Designing a nanobody against a DUF2087 protein

A phenylalanine sits in a loop of the DUF2087 domain-containing protein from Lachnotalea glycerini, offering its aromatic ring to an approaching binder. An isoleucine and a leucine follow it in the chain, and charged residues lie on either side. Here we follow a nanobody, a single antibody domain, as replacements are tried against this site. Every structure is a prediction, and every verdict on binding is computed from those modelled interfaces rather than measured.

The target sequence, which may be one domain of the protein: MIQNYLDKDNKIFILPKKKNKRMQVYEYLIDKFEQDRIYTEKEVNIIINDNHSFNDLCLIRRELVDYKLFSRLDNGTCYKRT

The starting nanobody: QVQLQESGGGLVQAGGSLRLSCAASGTVSSIYIMGWYRQAPGKERELVAGINTRDSLLYADSVKSRFTISRDNAKNTVYLQMNSLKPEDTAVYYCAAFKGPRLEPDYWGQGTQVTVSS

Backbone model:
């Protein structure tokens, strides 16, 4: 259960050490984004910032792409759910 | 390098309270999360509570509503207020510090014994 990694406001407090658990946490986060919608980086940042509490936006955004939950579109300024 | 020094442990009767302190020194600007772990005899070390640089809090289910973690940034000190103590809270309590957002402590204190008598 990923609830062990969320604070009382259901924001990600800490990332699991194990990759399979960390993937589950990121799947929880990607569900905050609409399927088939294109997001600007600023829009992505707002949603990530609203859903985590350790202030490492760039790490989370990079890992969402690396784990293939987001795709970066032309010029790298836009994102969509994979 | 970060050094962590716990204090405030001791012997207390069931139902009583203790307040633990953990003073951090050294390169404290590198700390993402400070937290408390405990290890009872014959058991694995378990996370009890954590606080991050934005004052968000995490608690183990076994201590929710009884324990409160807090921070005094001027003193680089984290506190664990432990109320309504039970014999099963008896353990060595360790302060821990994390340099990153993964559940993987980078620094440990020496530990302080908490003993709760029935």
């Amino acid at each position: 259960m990923i609830q062990n990694y969320l604070d009382k406001d259901n924001k990600i407090f800490i990332l699991p050490k194990k990759k399979n658990k960390r993937m589950q946490v990121y799947e929880y986060l990607i569900d905050k984004f609409e399927q088939d919608r294109i997001y600007t980086e600023k829009e992505v940042n707002i949603i990530i910032n609203d859903n985590h509490s350790f202030n490492d936006l760039c790490l989370i955004r990079r890992e969402l792409v690396d784990y293939k939950l987001f795709s970066r579109l032309d010029n790298g300024t836009c994102y969509k759910r994979t | 390098q970060v050094q962590l020094q716990e204090s405030g442990g001791g012997l207390v009767q069931a139902g009583g309270s203790l307040r633990l302190s953990c003073a951090a020194s050294g390169t404290v600007s590198s700390i993402y999360i400070m937290g408390w772990y405990r290890q009872a005899p014959g058991k694995e070390r378990e996370l009890v509570a954590g606080i991050n640089t934005r004052d968000s809090l995490l608690y183990a289910d076994s201590v929710k509503s009884r324990f409160t973690i807090s921070r005094d940034n001027a003193k680089n000190t984290v506190y664990l207020q432990m109320n309504s103590l039970k014999p099963e809270d008896t353990a060595v309590y360790y302060c821990a510090a994390f340099k990153g957002p993964r559940l993987e402590p980078d620094y440990w204190g020496q530990g302080t014994q908490v003993t709760v008598s029935s």

Residues are numbered sequentially along each chain, without an antibody numbering scheme. The nanobody uses all of its binding loops, or CDRs. In CDR1, Tyr32 rests on the target's Phe54, and Ile33 on its Phe13 and Ile14. CDR2 gathers around that same Phe13, while CDR3 runs along target Ile14 and Leu15 and reaches Lys17, Arg22 and Glu63. Each trial modifies the parent sequence, meaning the best nanobody so far, and is compared with it.

The first trial puts glycine in place of Pro101 and tryptophan in place of Arg102, both in CDR3. The pair is predicted to be harmful. In the parent, Pro101 lies against target Leu15, Phe54 and Leu59 and shares a backbone hydrogen bond with Leu15, while Arg102 forms a salt bridge with target Glu63. The variant has no reliable placement on the target, so there are no new contacts to show which change is responsible.

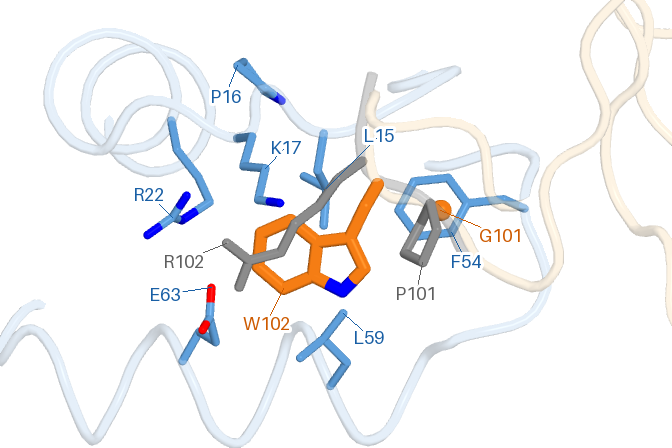
Glycine at 101 and tryptophan at 102 near target Leu15, Arg22 and Glu63, with old side chains gray, new ones orange and target residues blue. Each close-up shows one of several predicted models, with close polar atoms joined by dashes; the text counts only contacts that most of the models share.

Next come serine in place of Gly50, in CDR2, and leucine in place of Arg102. Predicted affinity is much lower. Gly50 only grazes target Phe13, but may occupy a spot with little room for a side chain, and leucine cannot reproduce arginine's salt bridge. Either could matter, since the new complex is too uncertain to read.

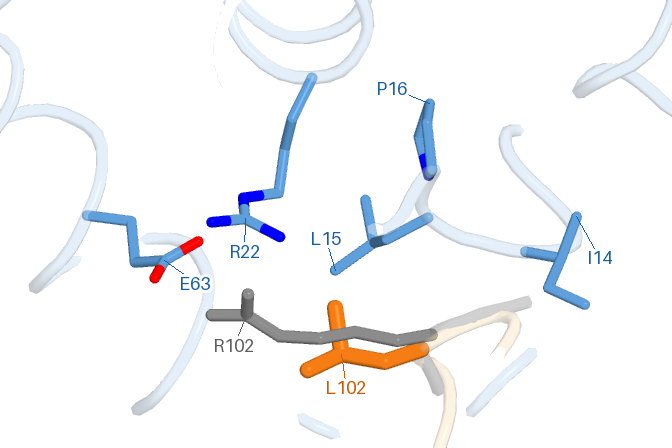
Leucine in place of Arg102, near target Leu15, Arg22 and Glu63.

With tryptophan in place of Ile33 in CDR1 and threonine in place of Ile51 in CDR2, the nanobody is predicted to bind worse. Ile33 fits against target Phe13 and Ile14, whereas Ile51 hardly reaches Phe13. No dependable binding arrangement emerges. The large tryptophan may crowd the site, or the polar threonine may give CDR2 less support.

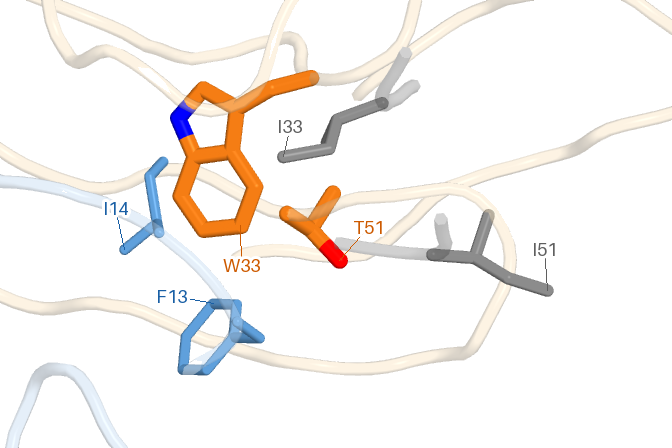
Tryptophan at 33 and threonine at 51, beside target Phe13 and Ile14.

Another trial combines arginine in place of Ser56, in CDR2, with isoleucine in place of Leu103, in CDR3. This is predicted to be very harmful. Ser56 touches target Phe13, and Leu103 leans on target Ile14 while its backbone hydrogen-bonds to that of Leu15. Arginine adds bulk and charge, and isoleucine moves a branch closer to the backbone. With the variant's position unresolved, their effects cannot be separated.

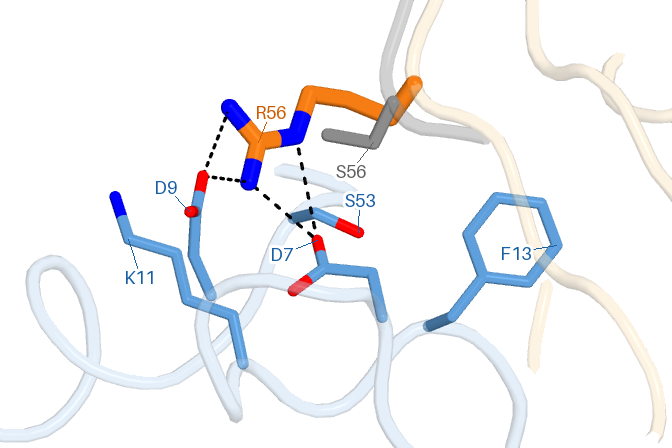
Arginine in place of Ser56, among target Asp7, Asp9, Phe13 and Ser53.

Tyrosine in place of Leu58, in CDR2, together with glycine in place of Pro101 gives much lower predicted affinity. Leu58 is part of the hydrophobic cover over target Phe13, and tyrosine is larger and more polar. Glycine removes the ring that stiffens CDR3 and meets target Leu15 and Phe54. A looser loop is a plausible cause, though the model offers no trustworthy complex to check.

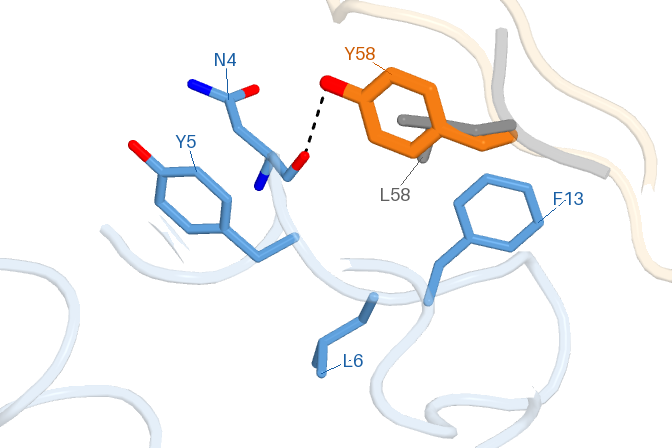
Tyrosine in place of Leu58, near target Asn4, Tyr5 and Phe13.

The next variant has tryptophan in place of Gly50 and methionine in place of Pro101. It is predicted to bind far worse. The largest side chain now stands where there was none, close to target Phe13, and a flexible chain replaces the ring beside target Leu15. Crowding, lost rigidity or both may explain why it finds no convincing fit.

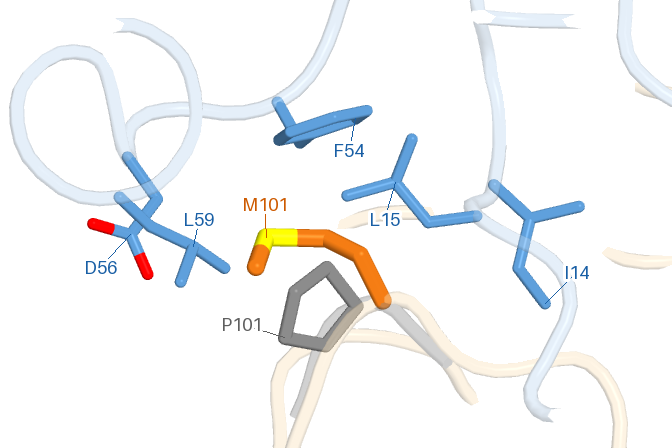
Methionine in place of Pro101, near target Leu15, Phe54 and Leu59.

Tryptophan in place of Arg102, tried alone, is predicted to be helpful. The arginine pairs with target Glu63, but also holds its positive charge close to target Arg22. Tryptophan gives up the salt bridge and settles against target Leu15, Arg22 and Leu59. Relief from repulsion and broader hydrophobic contact probably outweigh the loss, and Trp102 joins the parent sequence. This also points to glycine at 101 as the harmful part of the first trial.

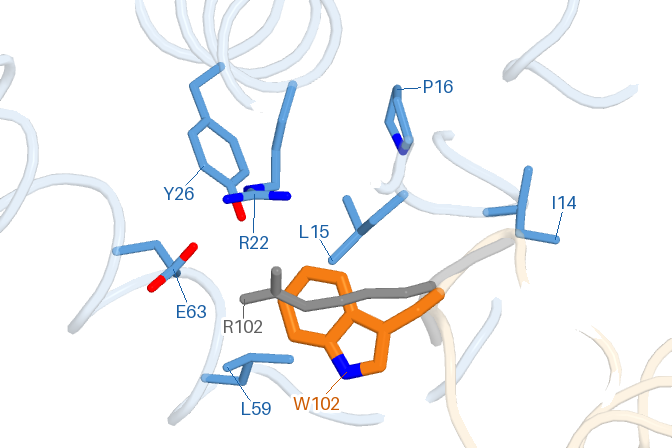
Tryptophan in place of Arg102, with target Leu15, Arg22, Leu59 and Glu63.

On this new parent, leucine in place of Pro101 sharply lowers predicted affinity. Proline here contacts target Leu15 and Phe54 and retains its backbone hydrogen bond, whereas the leucine variant cannot be placed with confidence. Because leucine is also hydrophobic, proline's compact shape or its restraint on the backbone seems to be what counts.

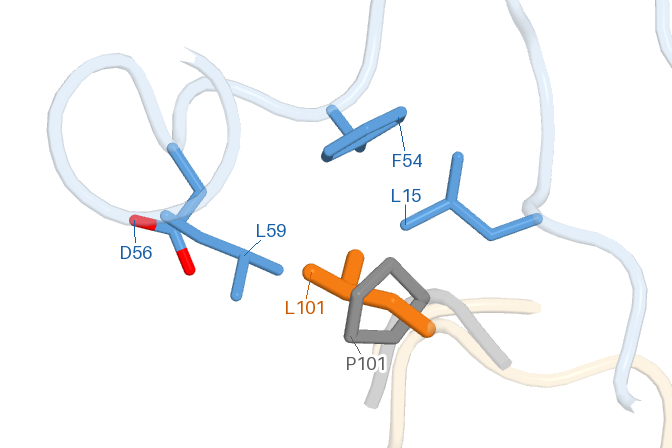
Leucine in place of Pro101, beside target Leu15, Phe54 and Leu59.

Aspartate in place of Gly50 is predicted to be very harmful. Glycine's faint contact with target Phe13 is little to lose, so the trouble probably comes from what is added: bulk and charge beside a hydrophobic ring. The variant's own contacts are uncertain, but a lack of room would also fit the serine and tryptophan trials.

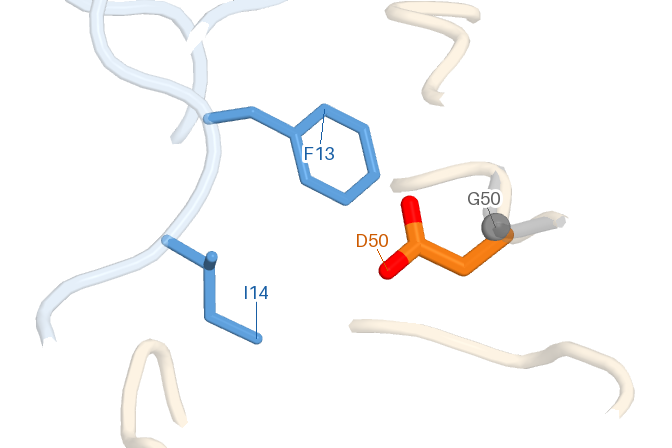
Aspartate in place of Gly50, laid onto the parent's pose near target Phe13 and Ile14.

A trial with threonine in place of Leu57, in CDR2, and isoleucine in place of Leu103 yields a nanobody predicted to bind much worse. Leu57 merely brushes target Asp7, Lys8 and Phe13, while Leu103 is closely engaged with target Ile14 and Leu15. Again no clear complex appears. Suspicion falls on the recurring isoleucine, although threonine is not cleared.

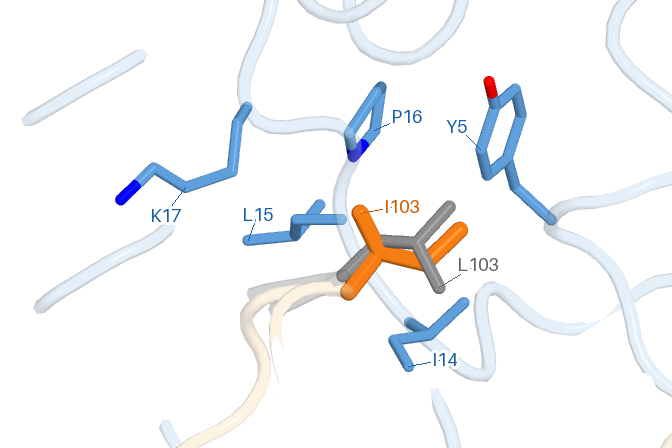
Isoleucine in place of Leu103, near target Tyr5, Ile14 and Leu15.

With arginine in place of Ser56 and aspartate in place of Glu104, in CDR3, predicted affinity is higher. Arg56 keeps serine's contact with target Phe13, reaches Ser53 and forms salt bridges with Asp7 and Asp9. The nanobody's Asp104, though shorter than glutamate, preserves the salt bridge to target Lys17. The new charge pairs are a tempting explanation, but neither replacement is tested alone. Both are carried forward, and the tolerance of Arg56 here adds to the case against isoleucine at 103.

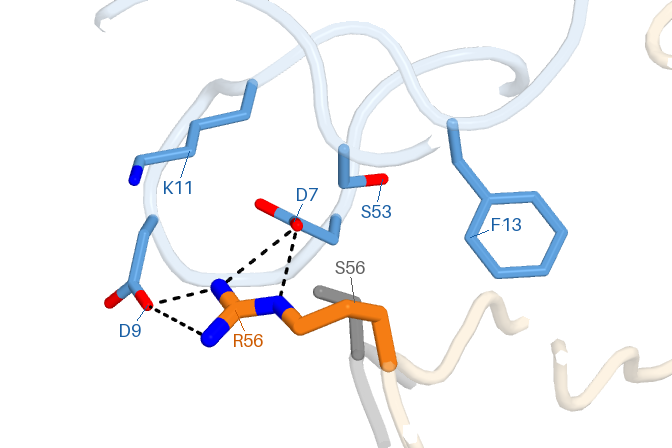
Arginine in place of Ser56, with target Asp7, Asp9, Phe13 and Ser53.

Aspartate in place of Tyr32 comes next, along with asparagine in place of Arg56. The combination is predicted to be helpful. Tyr32 lies against target Phe54 and hydrogen-bonds to its backbone, while Asp32 scarcely meets it. Asn56 touches target Asp7, Phe13 and Ser53 but has no salt bridges. These local losses do not explain the result.

The gains appear elsewhere in CDR2. The nanobody's Arg54 leaves target Asn55 to rest on Phe54 and hydrogen-bond to the backbone of Ser53, and its Leu57 gains a backbone hydrogen bond with target Lys8. Perhaps the smaller side chains let the loop seat more closely. Both replacements enter the parent sequence.

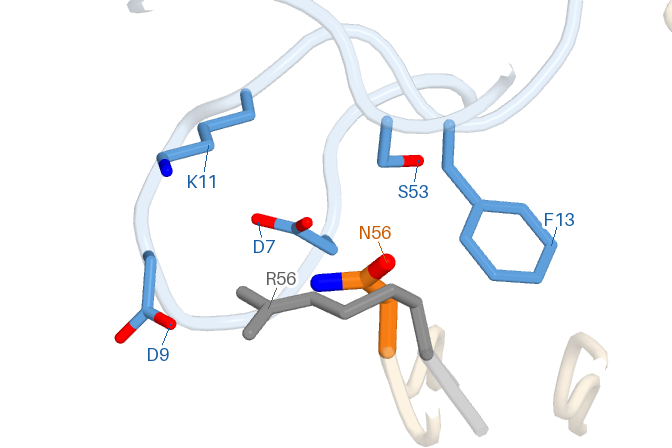
Asparagine in place of Arg56, among target Asp7, Asp9, Phe13 and Ser53.

Leucine in place of Asn52, in CDR2, paired with isoleucine in place of Leu103 makes predicted affinity far lower. Asn52 sits against target Phe13 and hydrogen-bonds to the backbone of Ser53, which a leucine side chain cannot do. Leu103 now contacts target Tyr5 as well as Ile14. The variant lacks a credible bound position, and either change could be the cause.

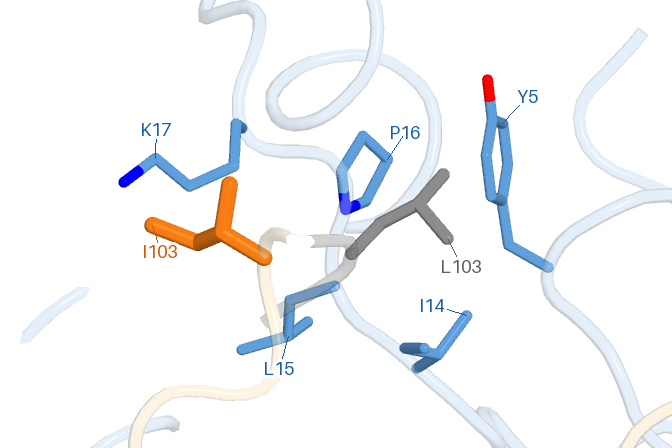
Isoleucine in place of Leu103, laid onto the parent's pose near target Tyr5, Ile14 and Leu15.

Given only phenylalanine in place of Leu103, the nanobody is predicted to bind far worse. Like leucine, phenylalanine meets target Tyr5 and Ile14 and keeps the backbone bond with Leu15, so the contacts do not account for the drop. The position may need leucine's particular shape.

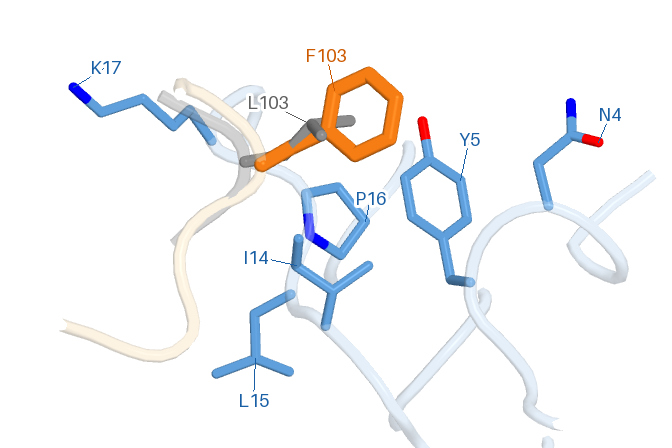
Phenylalanine in place of Leu103, beside target Tyr5, Ile14 and Leu15.

Alanine in place of Pro101 is predicted to be harmful. The backbone hydrogen bond to target Leu15 survives, as does contact with Phe54, but the packing against Leu15 is gone. A small side chain seems able to fit here without doing all the work of the ring.

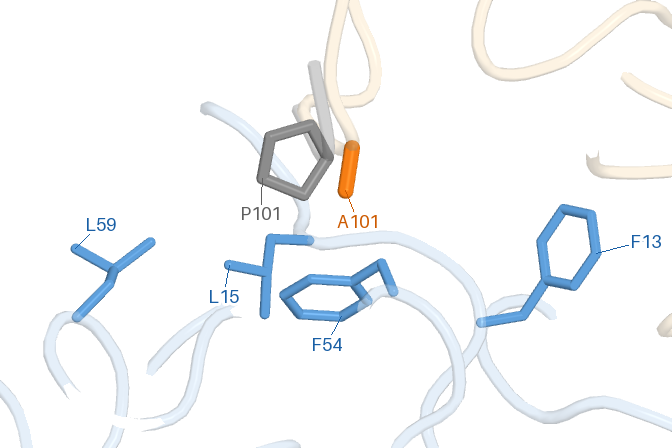
Alanine in place of Pro101, near target Leu15 and Phe54.

Putting phenylalanine in place of Leu57 and proline in place of Leu103 leaves predicted affinity much lower. Both leucines make backbone hydrogen bonds in the parent, Leu57 with target Lys8 and Leu103 with target Leu15. Proline has no backbone amide hydrogen to donate, so it may break the latter pairing. That remains an inference, since the variant's placement is unreliable and phenylalanine could contribute.

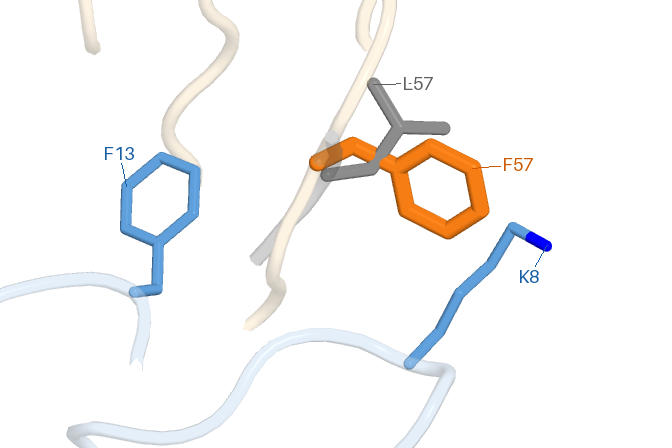
Phenylalanine in place of Leu57, laid onto the parent's pose beside target Lys8 and Phe13.

Phenylalanine in place of Leu58 is predicted to be harmless, with no clear gain. It keeps contact with target Phe13 and exchanges Tyr5 for Asn4, apparently an even trade. The parent sequence retains leucine.

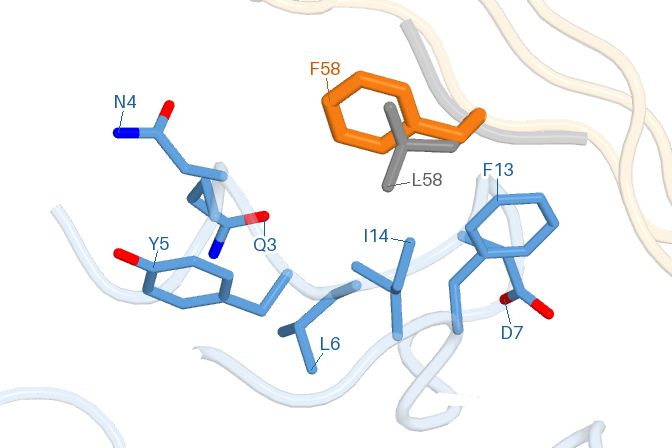
Phenylalanine in place of Leu58, near target Asn4, Tyr5 and Phe13.

The best design overall carries Asp32, Asn56, Trp102 and Asp104. It is predicted to bind far better than the starting nanobody, although confidence in its modelled interface is only moderate.

Its sequence: QVQLQESGGGLVQAGGSLRLSCAASGTVSSIDIMGWYRQAPGKERELVAGINTRDNLLYADSVKSRFTISRDNAKNTVYLQMNSLKPEDTAVYYCAAFKGPWLDPDYWGQGTQVTVSS

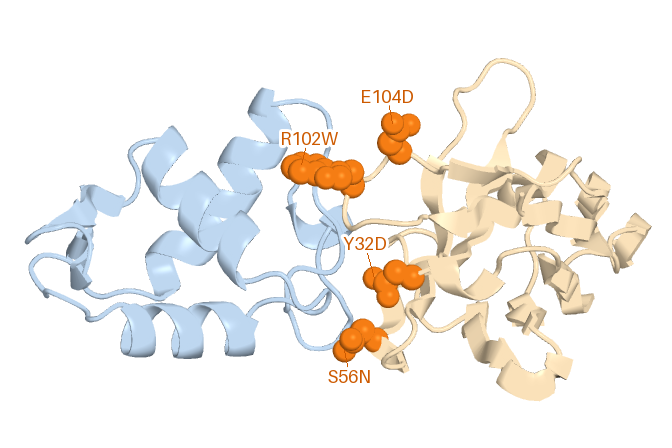
The whole final complex, with the target pale blue, the nanobody pale orange and the side chains that differ from the start as orange spheres.

Against this target, the predictions favor a binder that covers Phe13 and Ile14 and hydrogen-bonds to the nearby backbone. The nanobody's Ile33, Leu58 and Phe98 supply hydrophobic cover, with phenylalanine also acceptable at 58. Its Asn52 and Arg54 bond to the backbone of target Ser53, and its Leu57 to that of Lys8. Asparagine at 56, in company with aspartate at 32, is preferred even at the cost of salt bridges.

In CDR3, they favor proline at 101 and leucine at 103, both bonded to the backbone of target Leu15. Between them belongs tryptophan, a large neutral ring to lie against target Arg22, and after them an acidic residue at 104 to pair with target Lys17. The things to avoid appear to be a side chain at 50, a positive charge at 102 and substitutes for Pro101 or Leu103, where even other hydrophobic residues come with lower predicted affinity.